Side chain swaps in a nanobody against the aphid protein ACYPI010104

The starting design is a 124-residue nanobody (VHH), modelled with its CDR1 against the target's strands and its CDR3 along a helix. The target is ACYPI010104 from Aphidomorpha, possibly just one domain of it. Every structure and binding outcome here is computed, with nothing measured.

Target: MSSSALEKIPDVDIDDKGRYKYILIKVTDQNDSSNLSKYVVRGGQRFDFHADVYDNFKKCVKPDELNVTTRILGGGWLEHGEKSILVEGASVQYGPADHSITANILKKAFPDFEISCNNTS

Starting nanobody: DVQLVESGGGLVQPGGSLRLSCAYSGSTSNIFYIDWYRQAPGKERELVAGIPVRIRYYADSTNYADSVKGRFTISRDSAKNTVYLQMNSLKPEDTAVYYCNADASVSGVVYEYWGQGTQVTVSS

Backbone model:
Amino acid sequence: MSSSALEKIPDVDIDDKGRYKYILIKVTDQNDSSNLSKYVVRGGQRFDFHADVYDNFKKCVKPDELNVTTRILGGGWLEHGEKSILVEGASVQYGPADHSITANILKKAFPDFEISCNNTS
Amino acid sequence: DVQLVESGGGLVQPGGSLRLSCAYSGSTSNIFYIDWYRQAPGKERELVAGIPVRIRYYADSTNYADSVKGRFTISRDSAKNTVYLQMNSLKPEDTAVYYCNADASVSGVVYEYWGQGTQVTVSS
Repeated sequence: MSSSALEKIPDVDIDDKGRYKYILIKVTDQNDSSNLSKYVVRGGQRFDFHADVYDNFKKCVKPDELNVTTRILGGGWLEHGEKSILVEGASVQYGPADHSITANILKKAFPDFEISCNNTS
Repeated sequence: DVQLVESGGGLVQPGGSLRLSCAYSGSTSNIFYIDWYRQAPGKERELVAGIPVRIRYYADSTNYADSVKGRFTISRDSAKNTVYLQMNSLKPEDTAVYYCNADASVSGVVYEYWGQGTQVTVSS
């Protein structure tokens, strides 16, 4: 089963190398009764706060126009190395994400990378 | 594994009230939120209200469908692992099967859970 609305929302949108804030977001298609959903990862170096990451996501994706609802499921920090990514920590505003969920998403997006997480928060 | 069990449905007259319960059990430590959905005959299933199960950091609030704002209140009792939907000023258009819904993760894989539903009928 597929959702044309959710297909317009990339699973991962993060910067290249660096250490920066990230958030985990659930997106749910409200266009039919299936209510298909997925989790997506957003982050970047330019953001001073985790809320800025979310504001940028809404601006870029415009979920209301897609009839997609969104829910933040926590955040943390993403360390993007040359061939590795580590996700850890927490957002003061949103609490810690389940970084295992994020890691599994990143493994699909970066199959040649070493992906790890630390859920000790 | 997570189990969700709804209760509290029934027949009520317009203007009346009901309180629905969603009891959650099993591997509940990774549940982030509980949502109530409803589905009326011949209509799409729709979100009614949702509540975070872990209110710890940001007040990512309860939310409500526009059609129920001011009439329905979602709440939770963490000691009893139960989420409630208090439905006041009920209207015939609130007639539906009401379901509770949750996501839980196991080793980073997210699973979705639904209850069996409870019937609410608003009729004179």

Numbering runs sequentially along each chain, with no antibody scheme. In CDR1, F32 rests on target L73 and I101, Y33 lies over target K26, R71 and L73, and D35 forms a salt bridge with R71. In CDR2, Y57 covers the target loop from Y94 to P96. In CDR3, D103 pairs with target K26, S105 hydrogen bonds to target D98, V110 sits against target Y39 and I101, and the G108 backbone bonds to target N104. Each step is made on the best design so far, which I call the baseline.

When I55G+V110L is introduced, the predicted complex is much weaker. I55 in CDR2 has no consistent contact to lose, while V110 has a hydrophobic spot against target Y39 and I101. The variant cannot be placed reliably. Leucine may be too long for that spot, or glycine may loosen CDR2, and the pair doesn't tell us which.

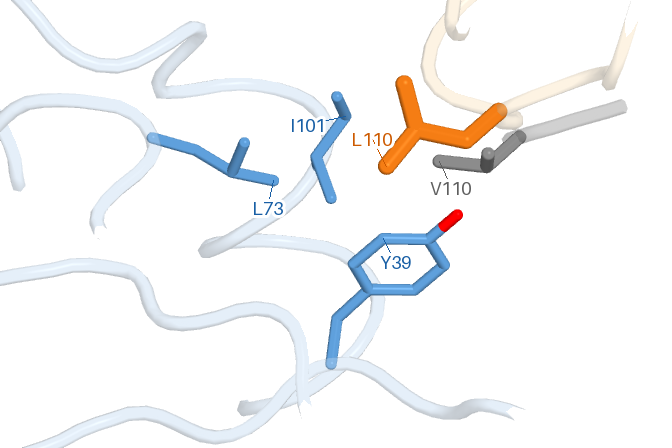
V110L beside target Y39, L73 and I101, with the old side chain gray, the new one orange and the target's residues blue. The close-ups each come from a single predicted structure, whose polar contacts are dashed; the text follows the consensus of the predictions, so the two can differ.

In silico, G108R should lower affinity sharply. G108 reaches target N104 through its backbone, and with arginine there the model finds no convincing docking. Glycine allows close approach and backbone angles that other residues resist, so a long side chain may disturb how CDR3 meets the helix.

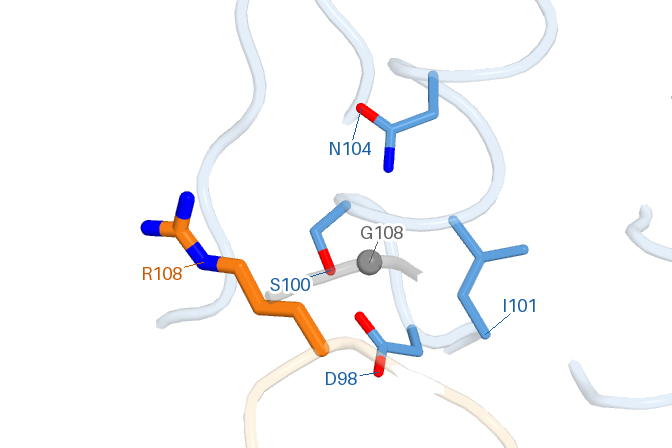
G108R near target D98, S100, I101 and N104.

The Y33R variant is set against the baseline, and its predicted binding is far inferior. The tyrosine hydrogen bonds to target K26 and lies across R71 and L73, whereas the arginine version has no trustworthy placement. My inference is repulsion, since it puts a positive charge beside a lysine and an arginine.

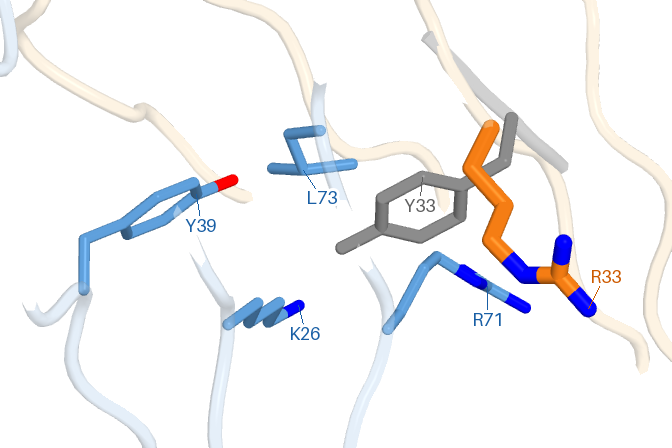
Y33R laid onto the earlier design's pose, with target K26, Y39, R71 and L73.

For Y33D, the computed verdict is beneficial. Aspartate forms salt bridges with target K26 and R71 and still touches L73, so matching the patch's charge seems worth more than the aromatic ring. Elsewhere, binder D35 now also pairs with K26, R54 pairs with target D98 and Y37 meets target N35, while Y57 leaves target G95. Y33D goes into the baseline.

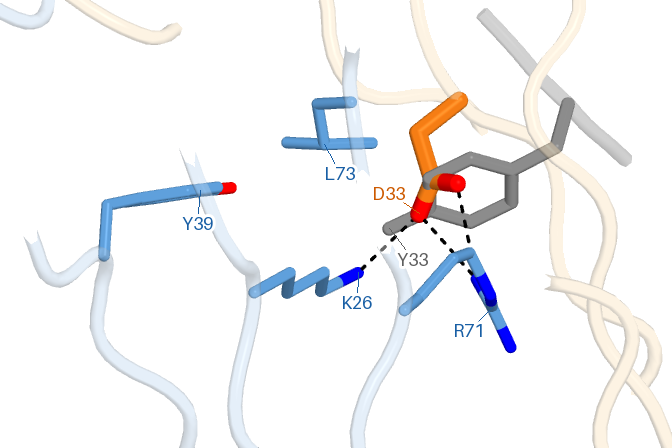
Y33D among target K26, Y39, R71 and L73.

With D35L+G108M, the modelled complex is much weaker. Leucine cannot make the salt bridges from binder D35 to target K26 and R71, and methionine adds bulk where the CDR3 backbone meets target N104. No reliable arrangement emerges, and either swap could be responsible.

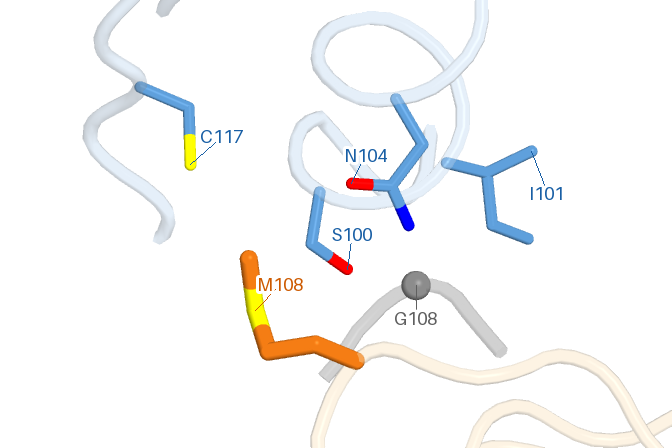
G108M near target S100, I101, N104 and C117.

S105T+G108Q is expected to lower affinity a great deal. Threonine keeps the hydrogen bond to target D98 but leans on that residue in place of I101. Glutamine keeps the backbone bond to target N104 and adds contact with S100. These modest changes don't explain so large a drop.

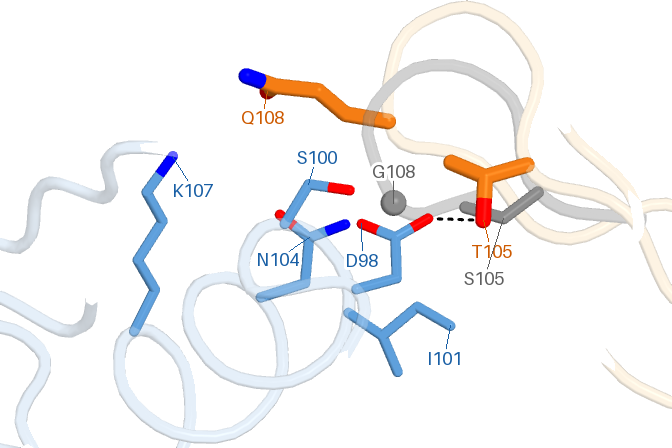
S105T+G108Q with target D98, S100, I101, N104 and K107.

Against the baseline, G108I is predicted to bind far less well. Where glycine bonds to target N104, isoleucine leaves the complex without a dependable structure. This side chain is neutral, so charge alone can't be the trouble at 108. Bulk or restricted backbone angles fit better.

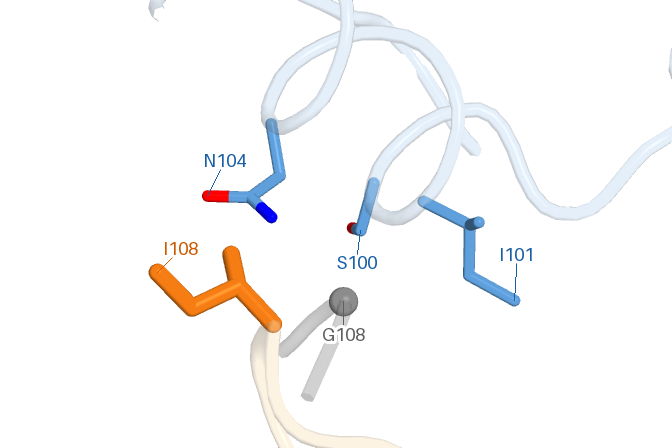
G108I next to target S100, I101 and N104.

The computed verdict on R54T is detrimental. R54 in CDR2 makes a salt bridge with D98 on a target loop, and the short, neutral threonine makes no lasting contact. That suggests the ion pair contributes, and that it takes both reach and positive charge.

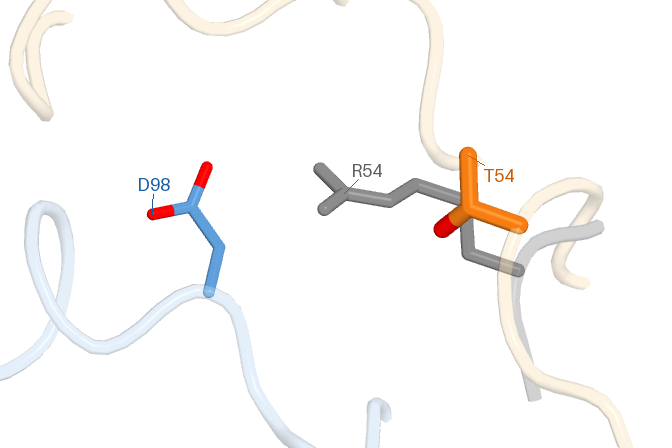
R54T and target D98.

When D33H goes in, the predicted complex is weaker. Histidine hydrogen bonds to target R71 and rests against it, but the salt bridges and the L73 contact disappear. The nanobody shifts, with framework E44 and R45 picking up contacts around target D32, S33 and N35. Meanwhile binder D35 loses K26, F32 leaves Y39 and I55 leaves Y94. A mostly neutral hydrogen bonder seems a poor substitute for an acid here.

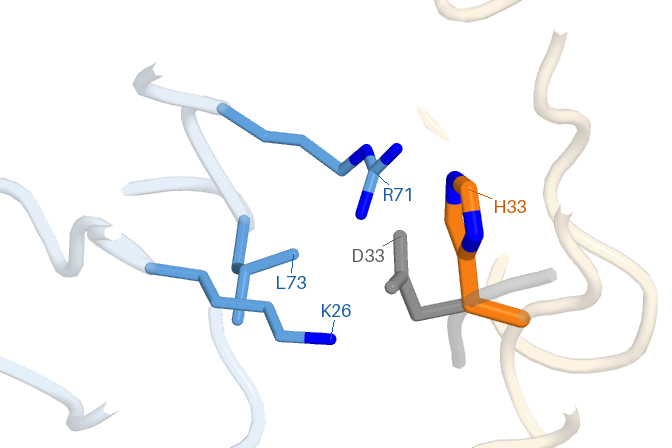
D33H with target K26, R71 and L73.

In silico, G108K should cut affinity steeply. Lysine retains the backbone bond to target N104 and even touches S100, so the contacts don't account for the loss. Strain in the CDR3 loop is a possibility, in keeping with the earlier swaps of this glycine.

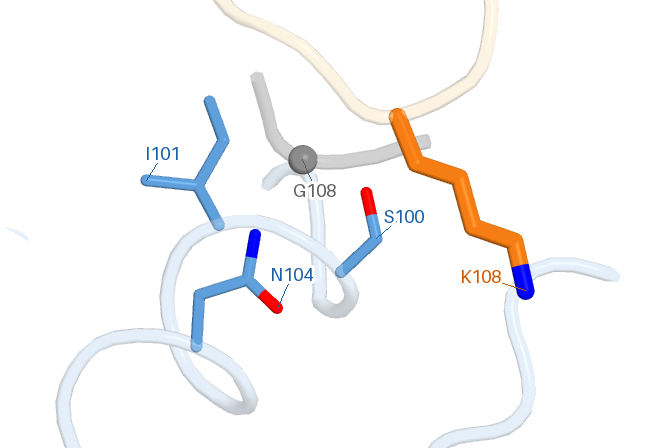
G108K beside target S100, I101 and N104.

Compared with the baseline, I55L+G108L shows far inferior predicted binding. I55 touches target Y94 in the current baseline and G108 bonds to target N104, but the variant has no credible docking. Other swaps at 108 do this much damage alone, so we learn little about leucine at 55.

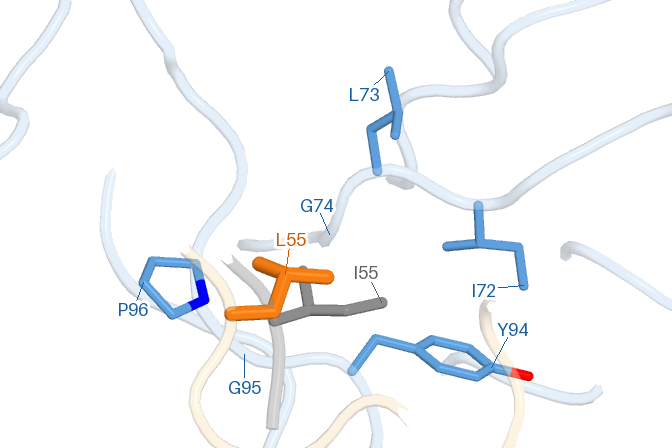
I55L with target I72, L73, G74, Y94, G95 and P96.

For V110A, the modelled verdict is strongly detrimental. Valine spans target Y39 on a strand and I101 on the helix, while alanine reaches only Y39. Trimming the side chain probably leaves a hydrophobic gap between the two.

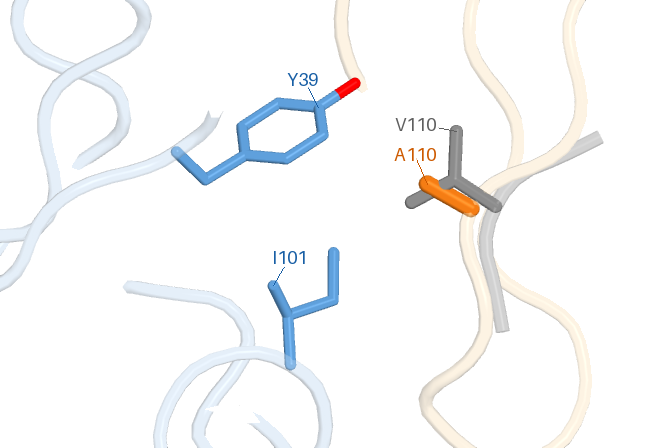
V110A with target Y39 and I101.

Introducing G50P+S105I gives a much weaker predicted complex. G50 in CDR2 only grazes target R71, while S105 hydrogen bonds to target D98 and contacts I101. The model cannot settle on a position for the variant. Proline could distort the backbone and isoleucine has no hydroxyl to offer D98, but their effects can't be separated.

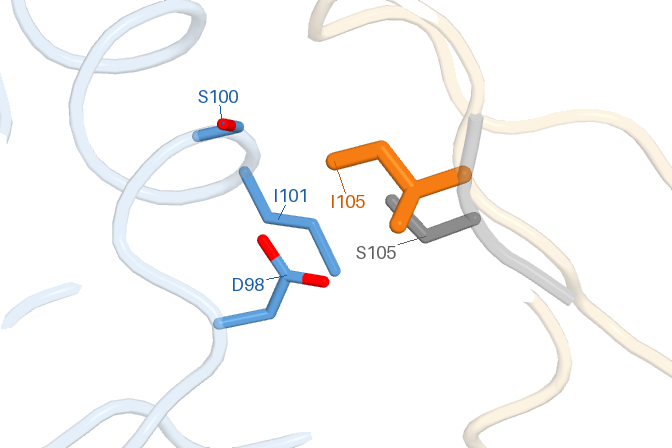
S105I near target D98, S100 and I101.

In silico, D103G+S107Y should raise affinity. Glycine gives up the salt bridge from D103 to target K26 and the hydrogen bond to Y39. Tyrosine keeps the backbone bond that serine makes to target N104. Binder G108 gains a backbone bond to target S100, and D33 lies less closely against R71 while staying paired with it. CDR3 may sit better on the helix, but the contacts explain the gain poorly and neither swap can take the credit alone. Both join the baseline.

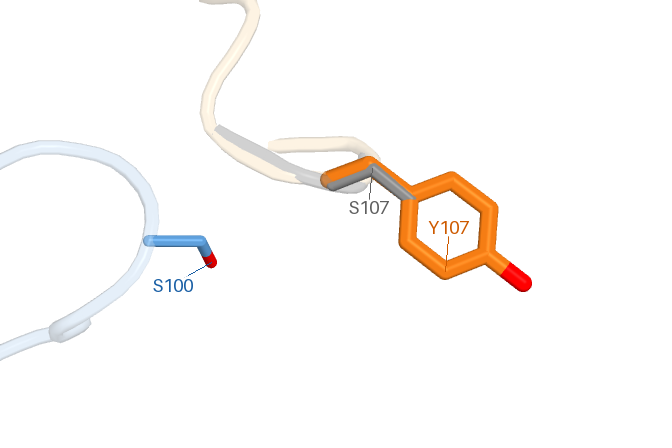
S107Y near target S100.

Set against this new baseline, Y58D has superior predicted binding. The CDR2 tyrosine has no persistent contact, whereas aspartate hydrogen bonds to target Q93 and lies against Y94. A short polar side chain apparently suits this loop. The framework also settles differently, with R45 bonding through the backbone to target N35, and L47 engaging T28 and Q30. Binder Y37, I55 and Y57 let go of target N35, Y94 and Q93 respectively. Y58D is carried forward.

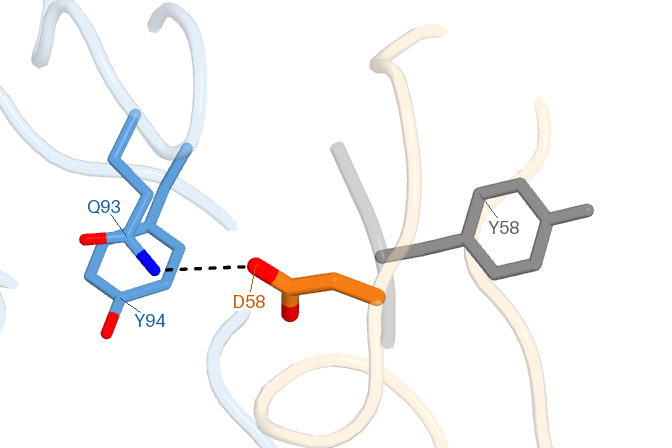
Y58D with target Q93 and Y94.

The computed verdict on F32L+G108Y is heavily detrimental. F32 touches target Y39, L73 and I101, and leucine keeps only I101. Tyrosine at 108 lies against target S100 and N104, but the backbone bonds to them are gone. Binder L47 also loses its backbone bonds and D58 leaves target Y94, though Y37 regains target N35. Both swaps remove plausible anchors, so the cost of F32L itself is unknown.

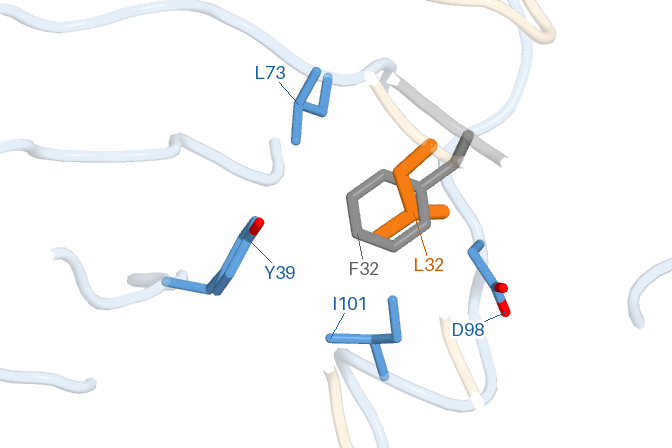
F32L with target Y39, L73, D98 and I101.

When S105D is introduced, the predicted complex is about as tight as before. The hydrogen bond to target D98 gives way to two acids close together, though contact with I101 remains. Backbone bonds from binder Y107 to N104, G108 to S100 and L47 to Q30 are lost, while F32, I55 and D66 gain contacts with target D98, G95 and Q30 respectively. Those gains may offset the repulsion. The baseline keeps serine.

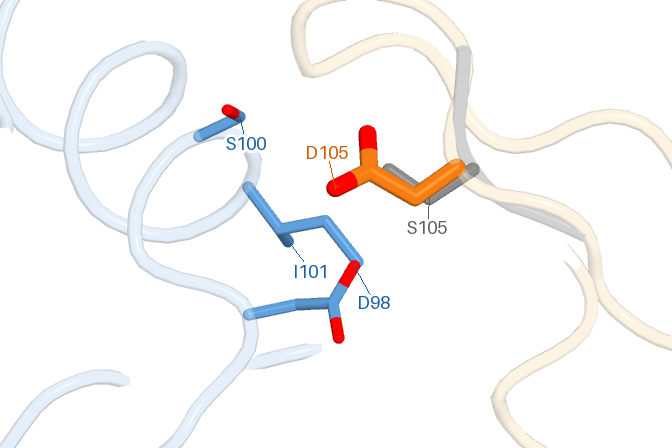
S105D beside target D98, S100 and I101.

In silico, D35S should leave affinity essentially unchanged. The salt bridges to target K26 and R71 are replaced by a hydrogen bond to R71, and binder L47 loses its backbone bond to target Q30. Perhaps binder D33 already supplies enough negative charge for this patch. The baseline keeps D35.

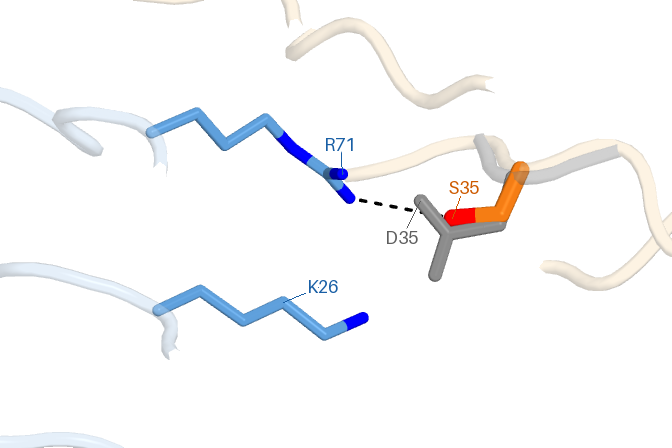
D35S with target K26 and R71.

The best design overall is the start plus Y33D+Y58D+D103G+S107Y. It is predicted to bind far better than the starting nanobody, and its interface is modelled with confidence.

Final nanobody: DVQLVESGGGLVQPGGSLRLSCAYSGSTSNIFDIDWYRQAPGKERELVAGIPVRIRYDADSTNYADSVKGRFTISRDSAKNTVYLQMNSLKPEDTAVYYCNAGASVYGVVYEYWGQGTQVTVSS

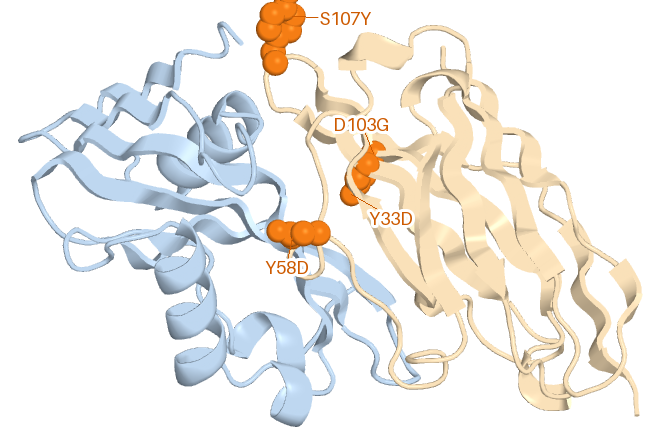
The whole final complex, with the target pale blue, the binder pale orange and the side chains that differ from the start as orange spheres.

For this target, the predictions favor negative charge facing K26 and R71. Aspartate at binder position 33 does best among the residues tried, and with it in place, 35 can be aspartate or serine. They also favor arginine at 54 for target D98, and aspartate over tyrosine at 58 for the Q93 and Y94 loop. Framework L47, D60 and N63 extend the final interface along the target's strands, but no step tests them.

Where target Y39 meets I101, the models favor valine at 110. The neighboring F32 also looks worth keeping, though it is never changed alone. Along the helix at S100 and N104, the binder makes its hydrogen bonds through the CDR3 backbone, with glycine preferred at 108 and D103G+S107Y supported as a pair. Position 105 tolerates serine or aspartate. The things to avoid, on these predictions, are a positive charge at 33, a shortened side chain at 110, loss of the arginine at 54 and any bulky side chain at 108.